# Mutations in a minibinder against a TfoX family protein

The target was a TfoX family protein from Pseudomonadota.

Target sequence: MDREGLEELFAPFGPVSLRRVFSGHGVYADDLCFALALRGEVFIKTDAETRAEFVAAGSRPFVYSARGREVTVGSYWRLVASAYDDEDELRRWSALGLAAARRAATAKAAKAKKTKAKSAKSQPAKATKRSTRVRPAAGSPAKPRRRR

Starting binder sequence: NEAEEEEEIRFMFEMMEFLLEDGSPDAAQELNQFLFELISEPAFNRRFRHSLMRRLRRMEKDEQFRPVARRFKRIVRRLQ

A model of the two together, with the target as the first chain:
């Protein structure tokens, strides 16, 4: 889908910015990427709070495949087909994507601030109880200085 | 063919850069899978190896990606 088609698709949700990403486009609102348009398909950003809705709707995560090998990108799930023809569905799924993008940006900013504070002075260890469920270094978006 | 294989590797580098910026809490796990596939490509040559090492060094500075960056720095250093 070209630039004009994507702007038209997302018009019911609101104004979006498009940036070239790979062989397609990243779809941005408020400078946050909430959707990807790749190889004629649209994928919506997901997180743990929204993923169950995508599963219930029969969506699937973006799978990159080459030469019989597959990598699943679980942070982006296929836009359900009804959203291409139903403005209310398009708004709903886009809103879920933007909410996930906002949570990721907030978590990334909070982690970056915490990392600076820890190198300067330790914080009380209450937060360490949550790390026992996940690998200690995984799942933290902490790149406040990164440029593309 | 060889041109398609190199284009595939370039696409994988672009996907890696996107995941690094995306801020997803699962990005490190997704990168781990992507990096494993990237270095397993038959067309992965010395030039791509050097490009990957530069990116892994930058990733190591980020707490979220440090363990995966260190793992793959060791693996890439052992490749021919």

All structures and all gains, losses and ties in binding described here were computed rather than measured.

## Glu30 to Asp

The Glu30 to Asp variant was built from the starting design, the initial reference, and was predicted to bind neither more nor less strongly. In helix 2, both acids touched target Val73 and hydrogen-bonded to the backbone of target Gly74 and Ser75. The shorter aspartate added a hydrogen bond to Ser75 without evident benefit and was not kept.

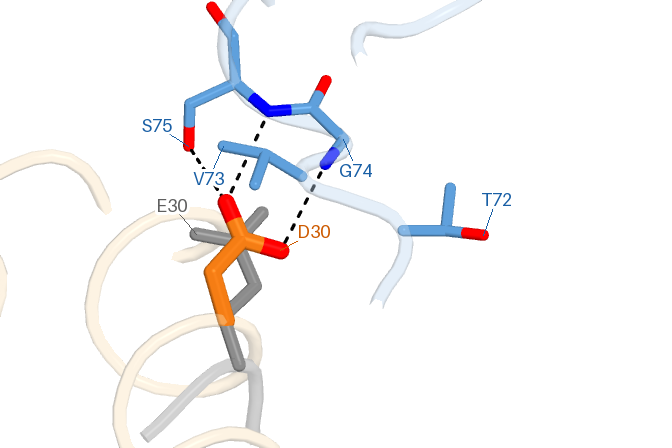
Glu30 to Asp beside target Thr72, Val73, Gly74 and Ser75, with the old side chain gray, the new orange and target residues blue. Throughout, dashed lines are the polar contacts of just the one model drawn; only those that persist from model to model count as bonds in the text.

## Phe65 to Asp

The Phe65 to Asp variant was predicted to bind worse. Neither residue made steady target contact from helix 4, but the binder shifted and its Glu8 lost a hydrogen bond to target Tyr64. Replacing an aromatic ring with a charge may have disturbed the binder's own packing.

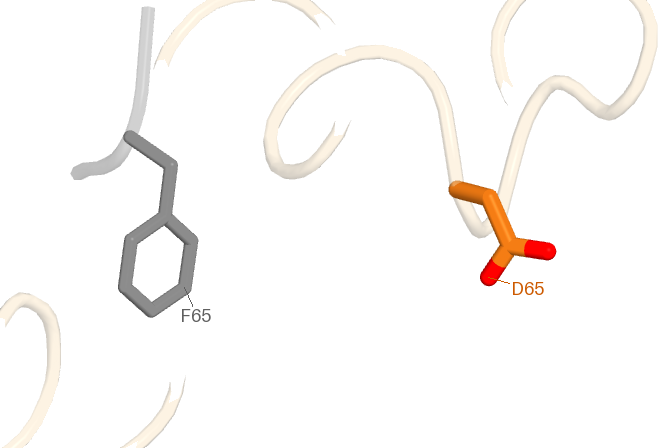
Phe65 to Asp, with the old binder superposed on the new pose and no target residue nearby.

## Phe18 to Leu, Asp22 to Phe and Phe34 to His

Carrying these three mutations, the binder was expected to bind far worse than the reference. It could not be placed reliably on the target. Previously, binder Phe18 had rested against target Phe22, Cys33, Leu36 and Tyr76, binder Asp22 had paired with target Lys45, and binder Phe34 had touched target Tyr64 and Val71. Their contributions could not be separated.

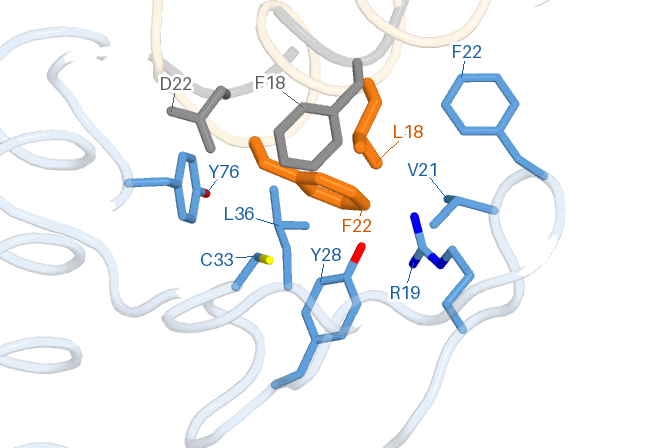
Asp22 to Phe and Phe18 to Leu near target Phe22, Cys33, Leu36 and Tyr76.

## Leu38 to Ile

The Leu38 to Ile variant, built from the reference, was the stronger binder in prediction. Leucine had made no steady target contact from helix 2, whereas isoleucine lay against target Arg67 in a shifted pose. Branching nearer the backbone may have suited the nonpolar stem of that arginine. This variant became the reference.

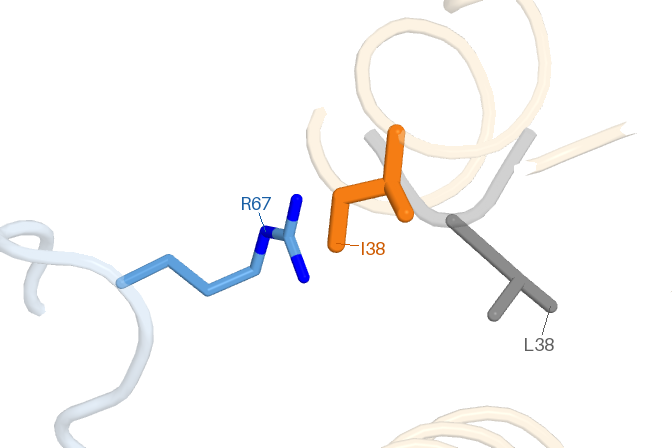
Leu38 to Ile beside target Arg67, with the old binder superposed on the new pose.

## Phe11 to Trp

The Phe11 to Trp variant was predicted to bind worse. In helix 1, tryptophan retained contact with target Phe22 and Tyr64 and exchanged target Ser23 for Phe62. The larger ring may have fitted less comfortably, although the contacts did not explain the decline.

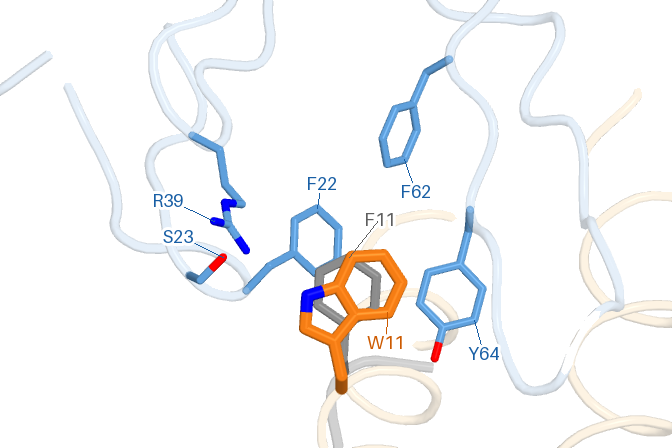
Phe11 to Trp among target Phe22, Ser23, Phe62 and Tyr64.

## Glu21 to Asp, Asp22 to Asn and Glu37 to Asp

With these mutations, computed binding was far weaker than for the reference. The shortened acids at binder positions 21 and 37 kept their respective links to target Lys108 and Arg69. Neutral Asn22 reached target Tyr28 and Cys33 but lost the salt bridge to target Lys45 and the contacts with Tyr76. That loss was a plausible cause, though not tested alone.

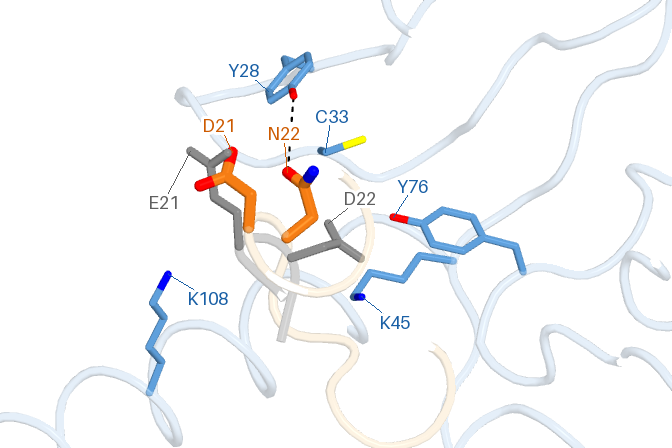
Asp22 to Asn and Glu21 to Asp near target Tyr28, Lys45, Tyr76 and Lys108.

## Phe18 to Leu

Made alone in the reference, Phe18 to Leu gave a far weaker predicted binder. Leucine still touched target Leu36 and Tyr76 from helix 1 but no longer reached Val21, Phe22 or Cys33. The pose shifted, and binder Asp22 lost its hold on target Tyr76. The flat phenyl ring apparently both filled this hydrophobic patch and positioned its neighbors.

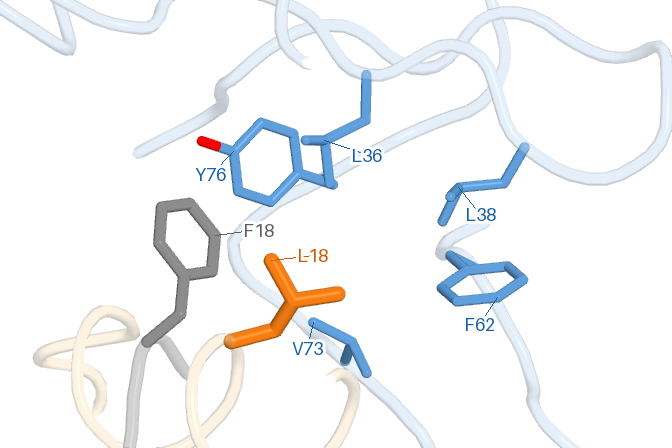
Phe18 to Leu near target Leu36, Phe62 and Tyr76, with the old binder superposed on the new pose.

## Ala43 to Asn

The Ala43 to Asn variant was expected to bind worse. This loop position had no steady target contact before or after. Elsewhere, binder Asp26 gained a salt bridge to target Arg51 and binder Phe11 left target Ser23, which offered no clear explanation.

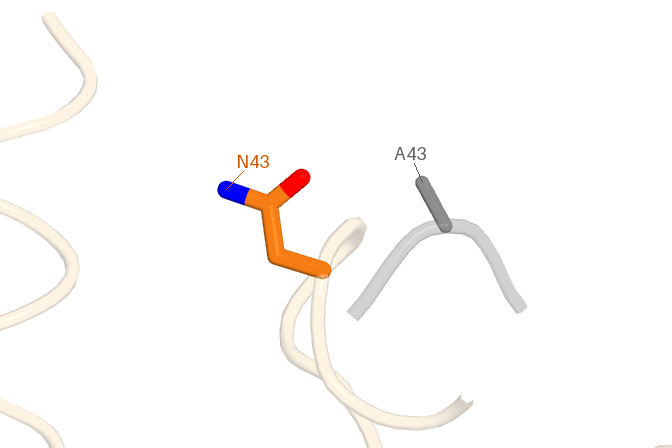
Ala43 to Asn, with the old binder superposed on the new pose and no target residue nearby.

## Glu8 to Arg, Phe11 to Tyr and Met15 to Asn

Carrying these helix 1 mutations, the binder was modelled as binding worse than the reference. Arg8 put a positive charge near target Arg67, Tyr11 left target Phe22, Ser23 and Tyr64 for Arg20, and Asn15 hydrogen-bonded to the backbone of target Phe22 but lost Phe62 and Tyr64. Both repulsion and reduced hydrophobic packing may have contributed.

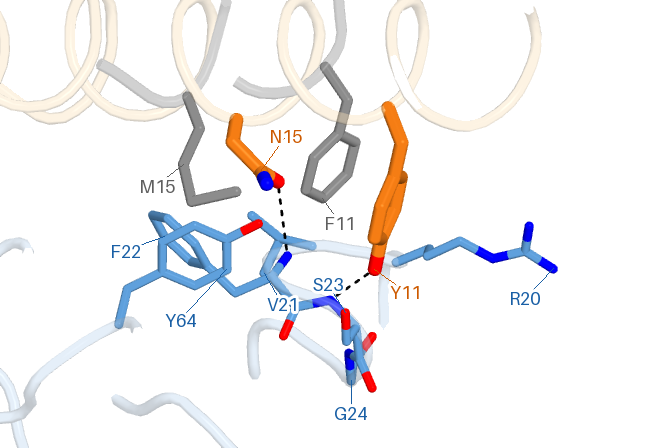
Phe11 to Tyr and Met15 to Asn near target Arg20, Phe22 and Tyr64, with the old binder superposed on the new pose.

## Phe18 to Arg, Asp22 to Gln and Ile38 to Phe

This triple variant of the reference was a far weaker binder in prediction. No reliable complex emerged. The mutations put a charge where binder Phe18 had met hydrophobic residues, neutralized the partner of target Lys45 and added bulk beside target Arg67, any of which could have hurt.

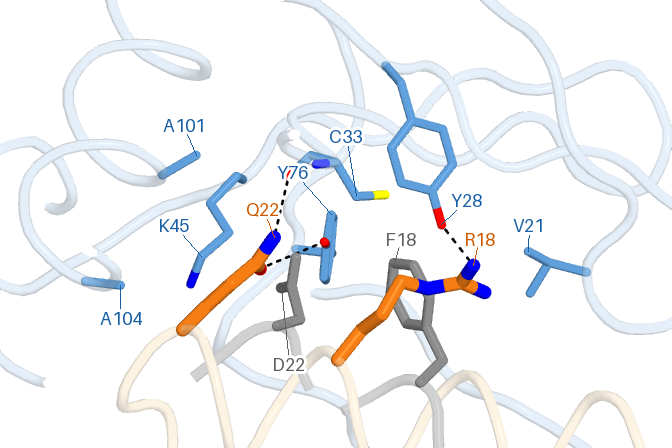
Phe18 to Arg and Asp22 to Gln near target Val21, Cys33, Lys45 and Tyr76.

## Glu30 to Gln

The Glu30 to Gln variant was predicted to bind far worse. Glutamate had only grazed target Val71 and Thr72, while glutamine rested on Val73, a change too small to explain the loss. Since aspartate had been tolerated in the starting design, negative charge may have mattered more than length.

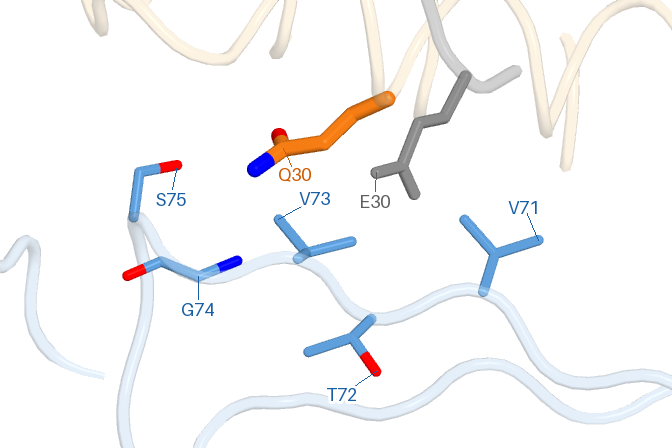
Glu30 to Gln beside target Val71 through Ser75.

## Met12 to Ala, Ser24 to Gly and Arg49 to Leu

With these mutations, the binder was expected to bind far worse than the reference. Its placement became uncertain. Binder Met12 had leaned on target Tyr64, and the loop residue Ser24 had hydrogen-bonded to target Lys45 and Ser75, so trimming them plausibly removed support. Binder Arg49, in helix 3, had no steady target contact, but an indirect effect remained possible.

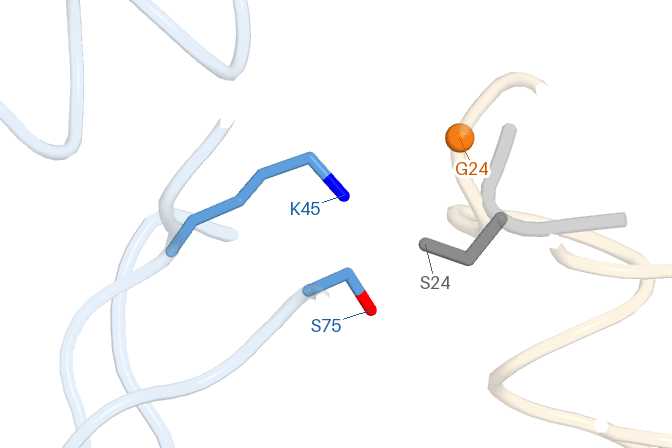
Ser24 to Gly beside target Lys45 and Ser75.

## Glu8 to Ala, Glu21 to Thr and Ala43 to Asn

Built from the reference, this triple variant was the stronger predicted binder. In a shifted pose, Ala8 touched target Tyr64 rather than Ala66 and Arg67, Thr21 preserved the backbone hydrogen bond with target Lys108, and Asn43 gained a hydrogen bond to target Arg67. Binder Phe11 also reached target Phe62, and binder Leu19 reached target Tyr76. No single mutation could be credited, and Asn43 alone had been unfavorable. All three were carried forward in the new reference.

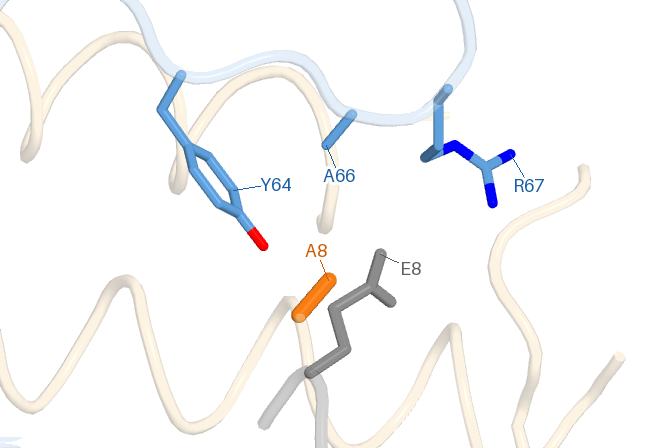
Glu8 to Ala beside target Tyr64, Ala66 and Arg67.

## Phe18 to Trp

The Phe18 to Trp variant was computed to bind far worse. No dependable pose replaced the one in which phenylalanine met target Val21, Phe22, Cys33, Leu36 and Tyr76. Together with the leucine result, this suggested a snug site, underfilled by leucine and crowded by tryptophan.

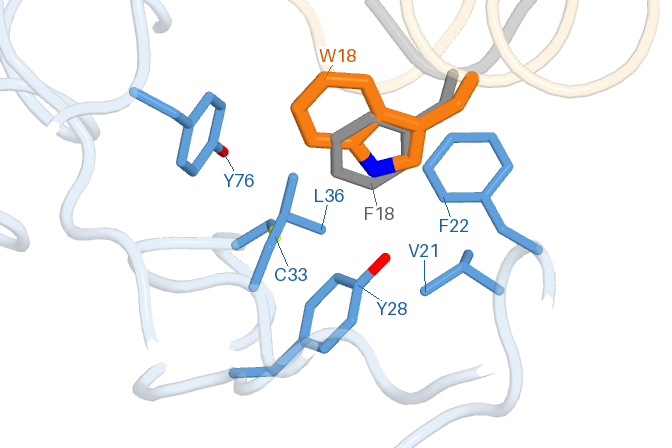
Phe18 to Trp near target Val21, Phe22, Cys33, Leu36 and Tyr76.

## Glu5 to Asp, Phe18 to Leu and Asp26 to Glu

Carrying these mutations, the binder fell far below the reference in predicted binding. It had no well-defined placement. Binder Glu5 had formed a salt bridge with target Arg67, while binder Asp26 had lacked a steady partner. Leu18 was the likeliest cause, having been very damaging alone in the previous reference.

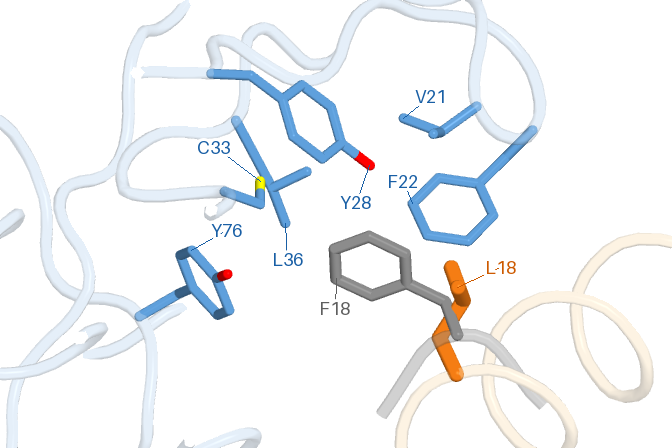
Phe18 to Leu near target Phe22, Cys33, Leu36 and Tyr76, with the variant superposed on the earlier pose.

## Glu6 to Ala, Glu37 to Val and Glu41 to Gly

Derived from the reference, this variant was the weaker binder in prediction. Binder position 6 stayed off the interface. Val37 touched target Arg69 and made a backbone hydrogen bond with target Arg67, but the salt bridges from binder Glu37 to Arg69 and from binder Glu41 to both arginines disappeared. The new contacts apparently did not make up for the lost charge pairing.

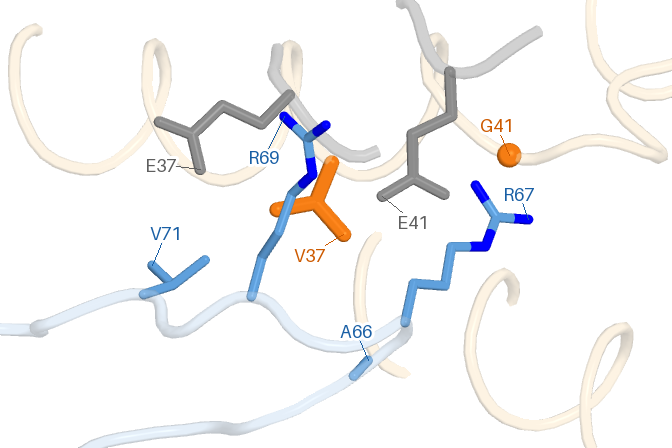
Glu37 to Val and Glu41 to Gly near target Arg67 and Arg69, with the old binder superposed on the new pose.

## Asp22 to His, Gln33 to Ala and Glu37 to Val

This variant was predicted to bind far worse. Its bound arrangement was unresolved. Binder Gln33 had made no steady target contact, so removing the acids paired with target Lys45 and Arg69 was the more plausible explanation.

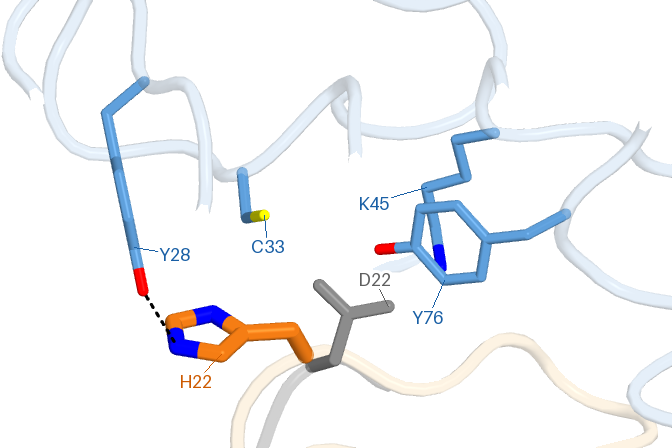
Asp22 to His near target Tyr28, Cys33, Lys45 and Tyr76.

## The resulting design

The best design combined Glu8 to Ala, Glu21 to Thr, Leu38 to Ile and Ala43 to Asn. It was predicted to bind far better than the start, with a confidently modelled interface.

Final binder sequence: NEAEEEEAIRFMFEMMEFLLTDGSPDAAQELNQFLFEIISEPNFNRRFRHSLMRRLRRMEKDEQFRPVARRFKRIVRRLQ

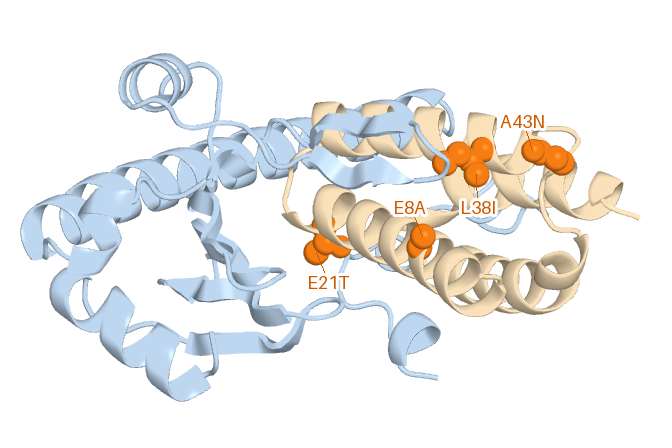
The final complex, with the target pale blue, the binder pale orange and the mutated side chains as orange spheres.

The predictions favored a hydrophobic face on binder helix 1, with Phe11, Met12 and Met15 covering the target's Phe22, Phe62 and Tyr64, and binder Phe18 filling the patch around target Cys33, Leu36 and Tyr76. Around this face, they favored acids: binder Asp22 at target Lys45, binder Glu37 and Glu41 at the target's Arg67 and Arg69, and an acid at binder position 30. Binder Ile38 was preferred beside target Arg67, while binder Ala8, Thr21 and Asn43 were supported only as a set.

The predictions argued against resizing binder Phe18, enlarging Phe11, neutralizing Glu30 or replacing Phe65 with an acid. Less directly, the combined mutations argued against making the hydrophobic face polar, removing its flanking salt bridges or placing positive charge near target Arg67.